Side-chain replacements in a nanobody designed against YtxJ

The target was the bacillithiol system redox-active protein YtxJ from Flavobacteriales.

Target sequence: MENWRTLNTIEGIDAIIEASNHKPQIIFKHSTTCGISANAHHKLENDFSELEGKVDFYYLDLLANRPISNAVADKTGVLHQSPQIILLKNGEVAYTVTHLAINPTKIAEHL

Starting nanobody, numbered sequentially along the chain: QVQLVESGGGLVQPGRSLRLSCAASGYISSISLIAWYRQAPGKQRELVASILLDGSTGYADSVKGRFTISRDNGKNTVYLQMNSLKPEDTAVYYCNVGATKYWGQGTQVTVSS

Predicted complex (target, then binder):
Amino acid sequence: MENWRTLNTIEGIDAIIEASNHKPQIIFKHSTTCGISANAHHKLENDFSELEGKVDFYYLDLLANRPISNAVADKTGVLHQSPQIILLKNGEVAYTVTHLAINPTKIAEHL
Amino acid sequence: QVQLVESGGGLVQPGRSLRLSCAASGYISSISLIAWYRQAPGKQRELVASILLDGSTGYADSVKGRFTISRDNGKNTVYLQMNSLKPEDTAVYYCNVGATKYWGQGTQVTVSS
């Protein structure tokens, strides 16, 4: 996805939390070997226009980045799930949703 | 300027229960996520439980089924009910808001026979 950034460093998490003071930030935890994650990825790809221009969107590949995924949970207070959306605004978690409940329209309602 | 004060820790035998409280000086009904962390001697601090403004909760696998987090926005207080305590639950327990920005000073929980 053209508008999707990659989260692959611990330092990137702190930068995302800080950036959320200026623009909504989304972390999307995804597993390339999980059918539920593939469903969530498909929904987000197909309906990304609901979020486009309104957020910075970060993709986190769980299989390649387990320590970073653990650090996300530790630094945000959101316990790990897969797939998972974490929306950050003003340095805080504004919304989180997992599994089949992931829906771009519902995420956009929390912007 | 949120001040958090944890209480309810103590020394207990394995299998017993404790209820931790986190009293906030600020208005917690506007805070979307509040969490409990713990830190054992020589270990990194770990996330234990969290509760969202809508009431949904999450737990670390090591405490799932034994610990219950709850919030009372009218009393500006968050609770951690800890049942079936084990020696490995021994740690200082911290309340946290603001994506790890505001911390209490902690309350010691020691589980020992």

All structures and binding effects here are model predictions, and experiments might show otherwise.

With L33F+L52P, predicted affinity fell sharply, and the mutant could not be placed reliably on the target. The binder's Leu33, in CDR1, had packed against target Gly77, Val78 and Val93, and its Leu52, in CDR2, against target Thr96. A rigid phenyl ring may have fitted poorly between the target's loop and strand, or proline may have distorted CDR2.

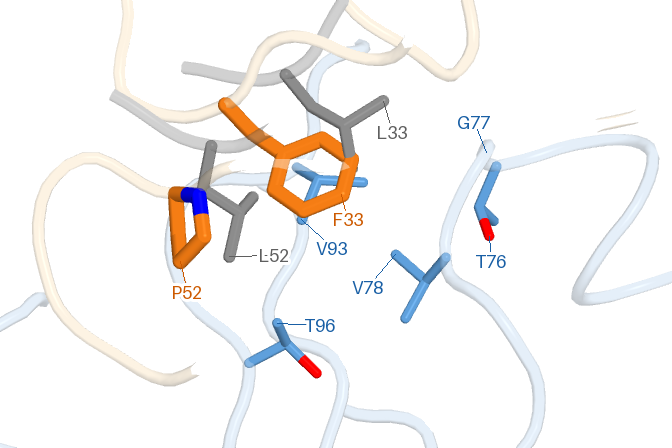
L33F+L52P near target Gly77, Val78, Val93 and Thr96, with old side chains in gray, new ones in orange and target residues in blue. Throughout, dashed lines are the polar contacts of just the one model drawn; some don't hold up in repeat predictions, and the text doesn't count them.

By the model's reckoning, L33I+Y59N bound about as well as the best design so far, still the starting nanobody. Ile33 kept leucine's contacts with target Gly77, Val78 and Val93, as suited an aliphatic side chain of the same size. In CDR2, Asn59 only grazed target Leu79, as tyrosine had. Neither replacement was carried forward.

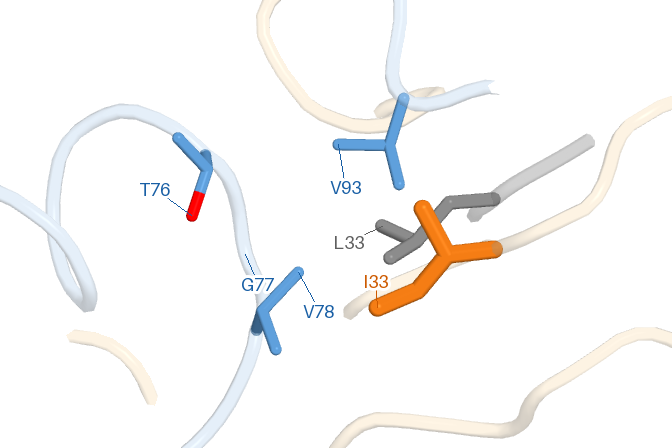
L33I beside target Gly77, Val78 and Val93.

In the S32Q+G58K mutant, predicted recognition of the target was far poorer, with no dependable binding mode. The binder's Ser32, in CDR1, had hydrogen-bonded to the backbone of target Val93 and packed on Ala94, while Gly58, in CDR2, had brushed target Leu79. Glutamine may have been too long to reproduce serine's bond to the strand, and lysine put a charge near a hydrophobic residue.

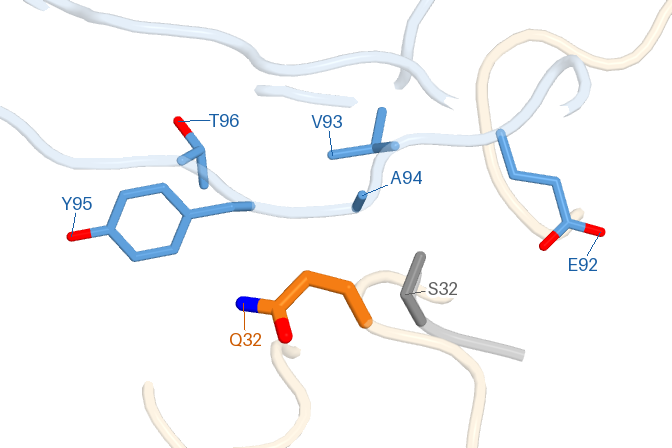
S32Q beside the target strand from Glu92 to Thr96.

L33Y+L52Y was flagged as probably much looser than the best design so far, and its position on the target was uncertain. Both binder leucines became large aromatics with polar tips. The surfaces they had covered, around target Val78 and Val93 and at Thr96, may have lacked room for such rings, although either replacement alone could have been responsible.

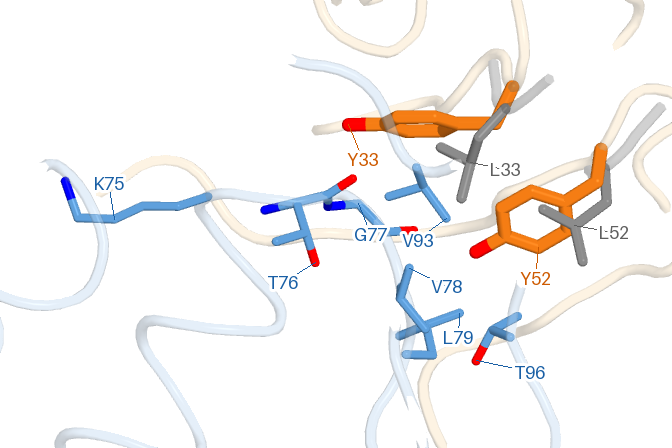
L33Y+L52Y, laid onto the earlier design's pose, near target Gly77, Val78, Val93 and Thr96.

For S32W+A99Q, modelled binding deteriorated greatly, and no trustworthy complex emerged. Tryptophan removed the small hydroxyl side chain that had sat against target Val93 and Ala94. In CDR3, the binder's Ala99 had lightly touched target Ile17, Lys75, Thr76 and Gly91, and a glutamine may have crowded that recess.

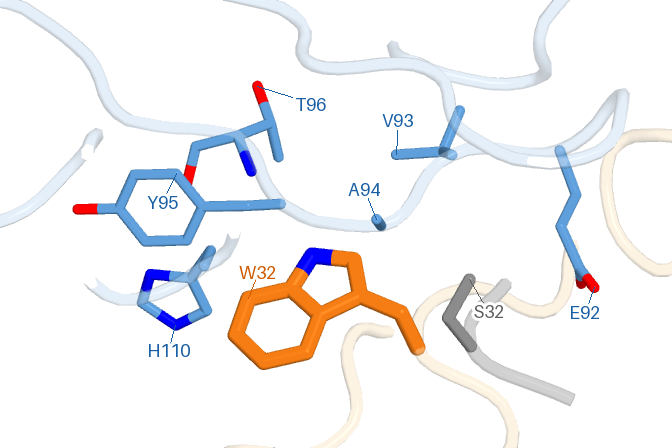
S32W near target Glu92 to Thr96 and His110.

Binding after S50E+Y59G was predicted to be much reduced, with the binder's placement unresolved. Its Ser50, in CDR2, had hydrogen-bonded to the backbone of target Gly77. Glutamate is longer and, when charged, cannot donate a hydrogen bond as serine can. Glycine at 59 gave up only a marginal contact with target Leu79, but may have loosened the binder's own backbone.

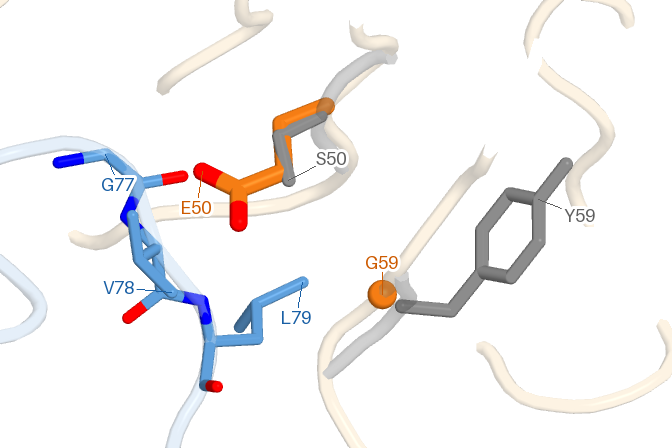
S50E+Y59G, laid onto the earlier design's pose, beside target Gly77, Val78 and Leu79.

With G58F+G98L, expected affinity dropped steeply, and the model settled on no clear arrangement. The binder's Gly58 had skimmed target Leu79, and its Gly98, in CDR3, had skimmed target Gly91 and Glu92. Phenylalanine may have been too bulky for the first site, while leucine offered no polar partner to the loop backbone and acidic side chain at the second.

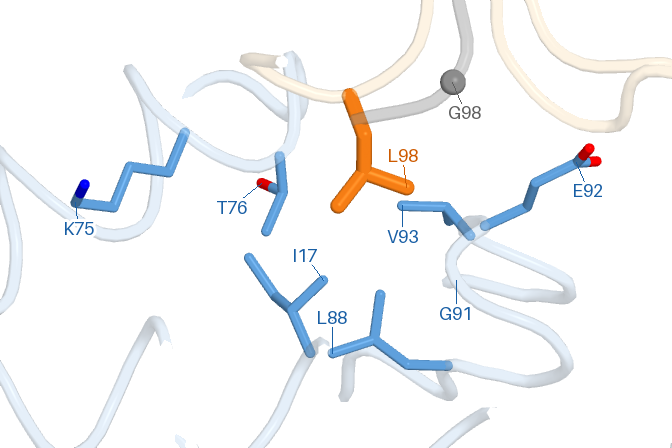
G98L near target Thr76, Leu88, Gly91, Glu92 and Val93.

The model rated S50Y+A99G a far weaker binder than the best design so far and could not dock it convincingly. Tyrosine retained a hydroxyl at binder position 50, but probably held it too far out to reproduce the bond to target Gly77. Glycine at 99 removed the methyl group near target Ile17 and may have made CDR3 more flexible.

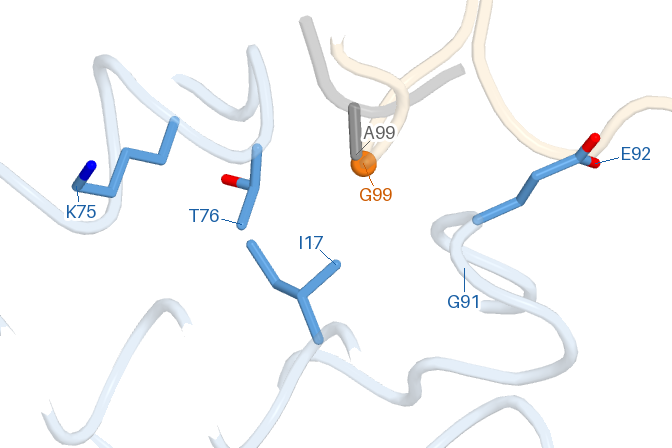
A99G near target Ile17, Lys75, Thr76 and Gly91.

In the L52D+Y59D mutant, computed recognition was much poorer, and no reliable geometry was found. The binder's Leu52 had packed on target Thr96, and its Tyr59 had lain at the edge of target Leu79. Aspartates would supply little nonpolar surface at either site and would be costly to shield from water.

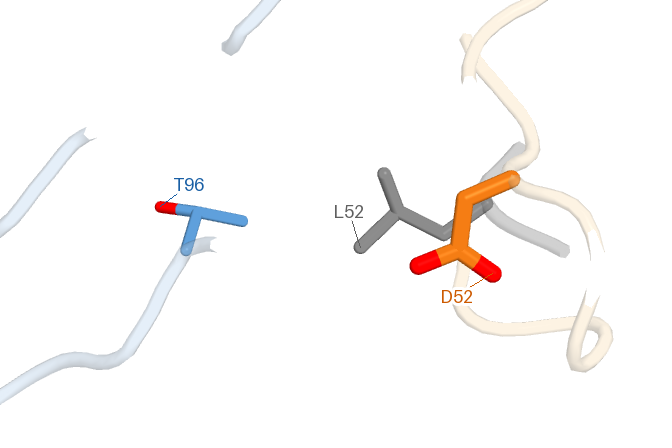
L52D, laid onto the earlier design's pose, beside target Thr96.

Y59D+G98I was marked as likely to bind far more loosely, again without a credible pose. The binder's Tyr59 and Gly98 had made only glancing contacts, so lost packing hardly explained the result. Aspartate near target Leu79, or a branched hydrophobic group near target Gly91 and Glu92, may have introduced a mismatch.

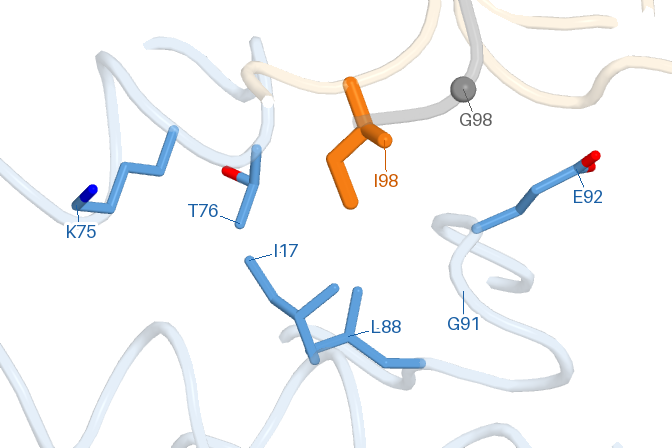
G98I near target Thr76, Leu88, Gly91 and Glu92.

For G58R+A99S, predicted binding worsened substantially, and the binder's orientation was left in doubt. Arginine placed a long, charged side chain where glycine had just reached target Leu79. Serine at 99 was a modest change in size, although it brought a hydroxyl toward the nonpolar target Ile17. The two effects could not be separated.

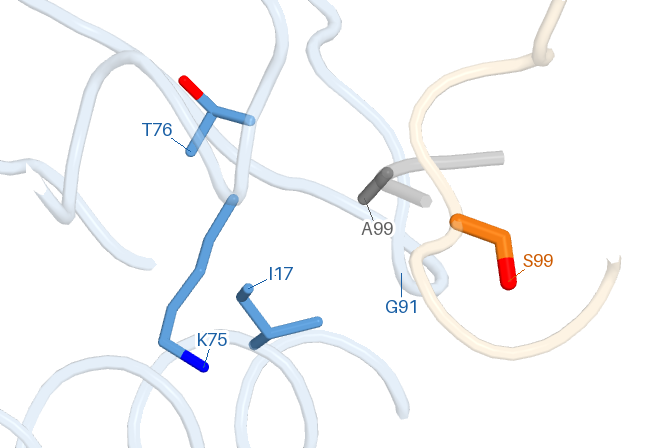
A99S, laid onto the earlier design's pose, near target Ile17, Lys75, Thr76 and Gly91.

Binding after S56T+G98R was predicted to improve. The binder's Arg98 hydrogen-bonded to the backbone of target Asn90, whereas glycine had only brushed Gly91 and Glu92. In CDR2, Thr56 grazed target Thr96, where serine had made no steady contact. Elsewhere, the binder's Ser32 gained packing and a backbone hydrogen bond with target Glu92, and its framework Leu47 picked up target Val78 as Leu33 lost it.

Arginine's reach and hydrogen-bond donors plausibly suited this polar loop better than leucine or isoleucine had, though its contribution was not isolated. Both replacements were carried forward, and this mutant became the best design so far.

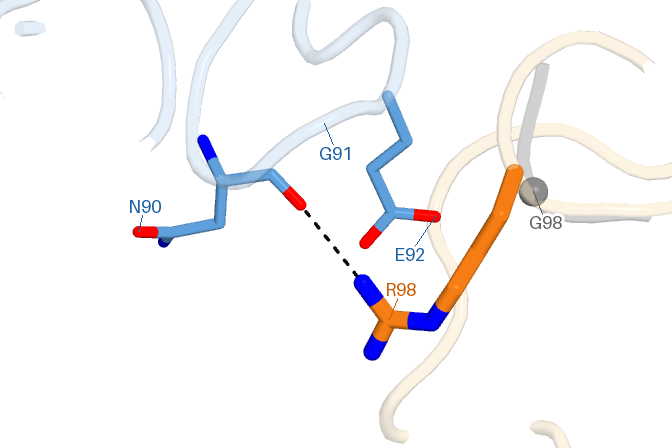
G98R beside target Asn90, Gly91 and Glu92.

With S30R+L33D added to that design, predicted affinity decreased markedly, and the complex was no longer well defined. The binder's Ser30, in CDR1, had lightly touched target Glu92, a possible partner for arginine. Any such attraction was probably outweighed by placing a carboxylate where Leu33 had packed on target Gly77 and Val93.

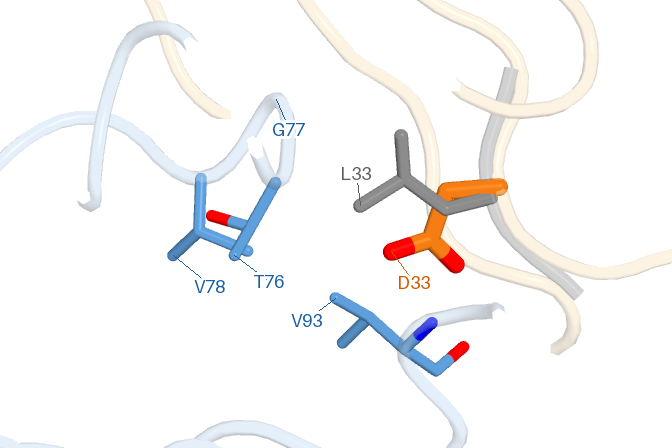
L33D, laid onto the earlier design's pose, near target Gly77, Val78 and Val93.

By the model's estimate, S32N+S50E bound far more weakly than the best design so far and had no convincing pose. The binder's Ser32 had been hydrogen-bonded to target Glu92 and Val93, and its Ser50 to target Gly77. Both new side chains were polar, which suggested that polarity alone could not stand in for serine's short reach at one or both sites.

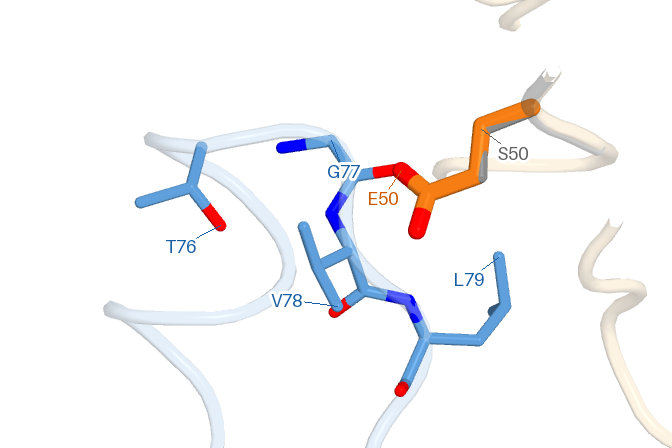
S50E, laid onto the earlier design's pose, beside target Thr76 to Leu79.

In the S32W+L33I mutant, predicted recognition was far poorer. The binder's Trp32 packed along target Val93, Ala94 and Tyr95, but serine's hydrogen bonds to Glu92 and Val93 were gone. Ile33 contacted target Gly77 and Val93 and regained Val78, while the binder's Leu47 lost Val78 and its Leu52 lost Tyr95. Since Ile33 had been tolerated earlier, tryptophan was the likelier cause, its packing apparently a poor exchange for the hydrogen bonds.

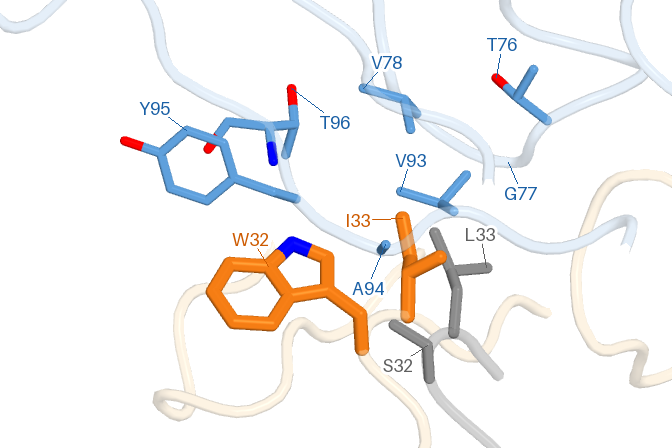
S32W+L33I against target Gly77, Val78 and Val93 to Thr96.

S32G+G58S was flagged as probably much looser than the best design so far. The binder's Gly32 kept the backbone hydrogen bond to target Glu92, but lost the packing on that residue and the bond to Val93. Ser58 packed on target Leu79 more fully than glycine had, without rescuing the mutant. Smallness alone seemed insufficient at position 32, although a cost of replacing Gly58 could not be excluded.

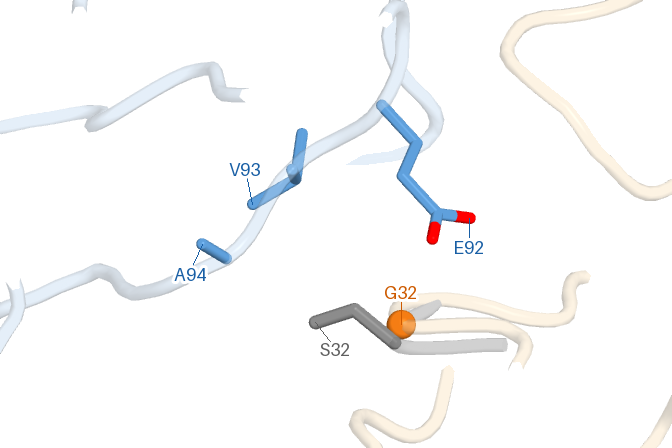
S32G beside target Glu92, Val93 and Ala94.

For T57I+T100R, modelled binding improved. In CDR3, the binder's Thr100 had packed only on target Lys75. Arg100 kept that contact, packed on the neighboring Asp74 and formed a salt bridge with it, pairing a long basic side chain with an acid on the target's helix. Position 57, in CDR2, made no steady target contact as either threonine or isoleucine, so arginine was the more plausible source of the gain. Both replacements were carried forward in the new best design so far.

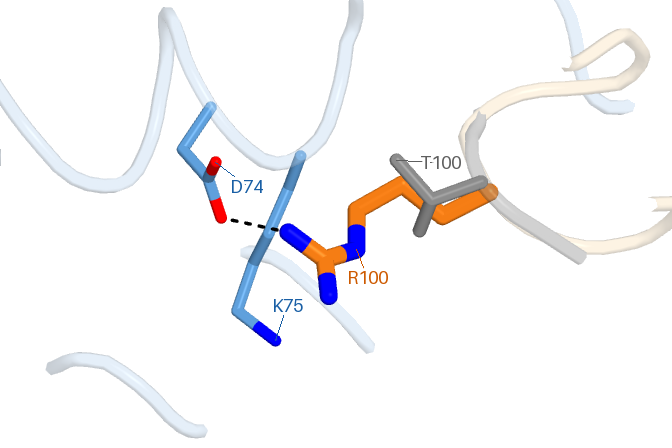
T100R beside target Asp74 and Lys75.

Binding after S32D+S50Q was expected to be greatly reduced, and the model gave no dependable placement. Aspartate at binder position 32 brought a negative charge close to target Glu92 and lacked a hydroxyl for the Val93 backbone. Glutamine at 50 could still donate a hydrogen bond, but may have been too long for the space beside target Gly77.

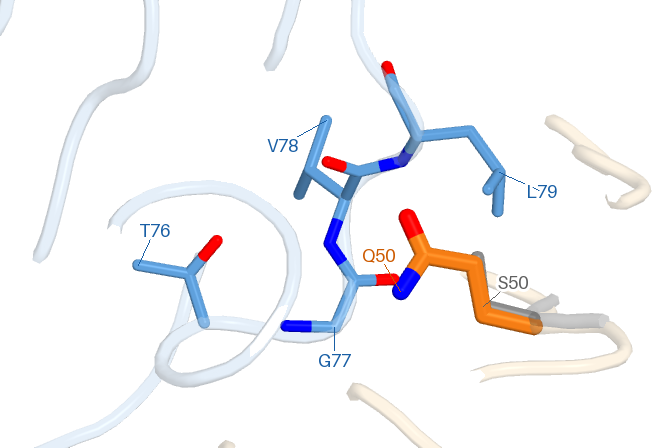
S50Q, laid onto the earlier design's pose, beside target Thr76 to Leu79.

With D54N+R100T, predicted affinity fell far below that of the best design so far. In CDR2, Asn54 only brushed target Tyr95, as aspartate had. The restored Thr100 packed on target Lys75 but lost the packing and salt bridge with Asp74. The binder's framework Arg45 paired with Asp74 instead, and its Leu47 gained target Ala73, yet these did not compensate. The result supported a role for Arg100, although an effect of Asn54 remained possible.

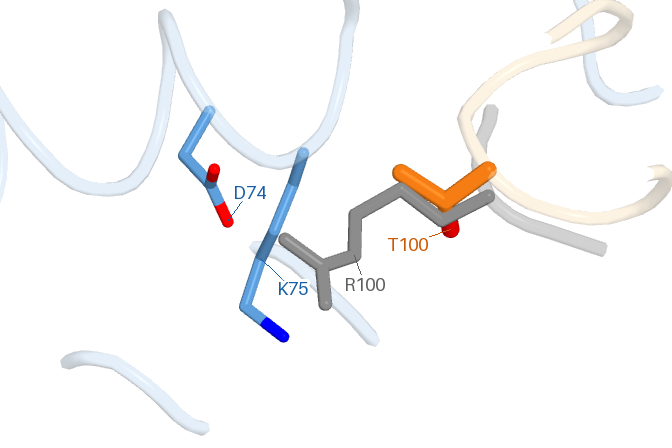
R100T beside target Asp74 and Lys75.

The best design overall carried S56T+T57I+G98R+T100R. It was predicted to bind far better than the starting nanobody, with a confidently modelled interface.

Final sequence: QVQLVESGGGLVQPGRSLRLSCAASGYISSISLIAWYRQAPGKQRELVASILLDGTIGYADSVKGRFTISRDNGKNTVYLQMNSLKPEDTAVYYCNVRARKYWGQGTQVTVSS

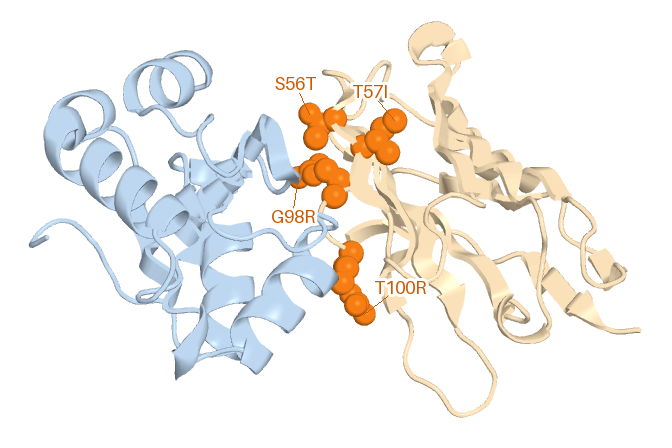
The whole final complex, with the target in pale blue, the binder in pale orange and side chains that differ from the start as orange spheres.

The predictions favored a binder with short hydroxyl side chains facing the target's exposed backbone: Ser32 at the strand residues Glu92 and Val93, and Ser50 at Gly77 in the loop. They favored medium-sized aliphatic residues for packing, with leucine or perhaps isoleucine at 33 against target Gly77 and Val93, and leucine at 52 against Tyr95. In CDR3, they favored arginine at 98, reaching the backbone of target Asn90 and packing on Glu92, and at 100, pairing with target Asp74. Between these, the small Ala99 packed on target Ile17. The framework residues Tyr37, hydrogen-bonded to the backbone of target Asp74, and Leu47, against target Gly77 and Leu79, completed the interface but were never varied.

Because replacements were made in pairs, individual penalties remained inferences. On that footing, the predictions argued against replacing Ser32, Ser50, Gly58 or Ala99, against aromatic or acidic residues at 33 and 52, against proline at 52, and against leucine or isoleucine at 98. Added bulk was favored mainly where a long, basic side chain could reach a polar partner on the target.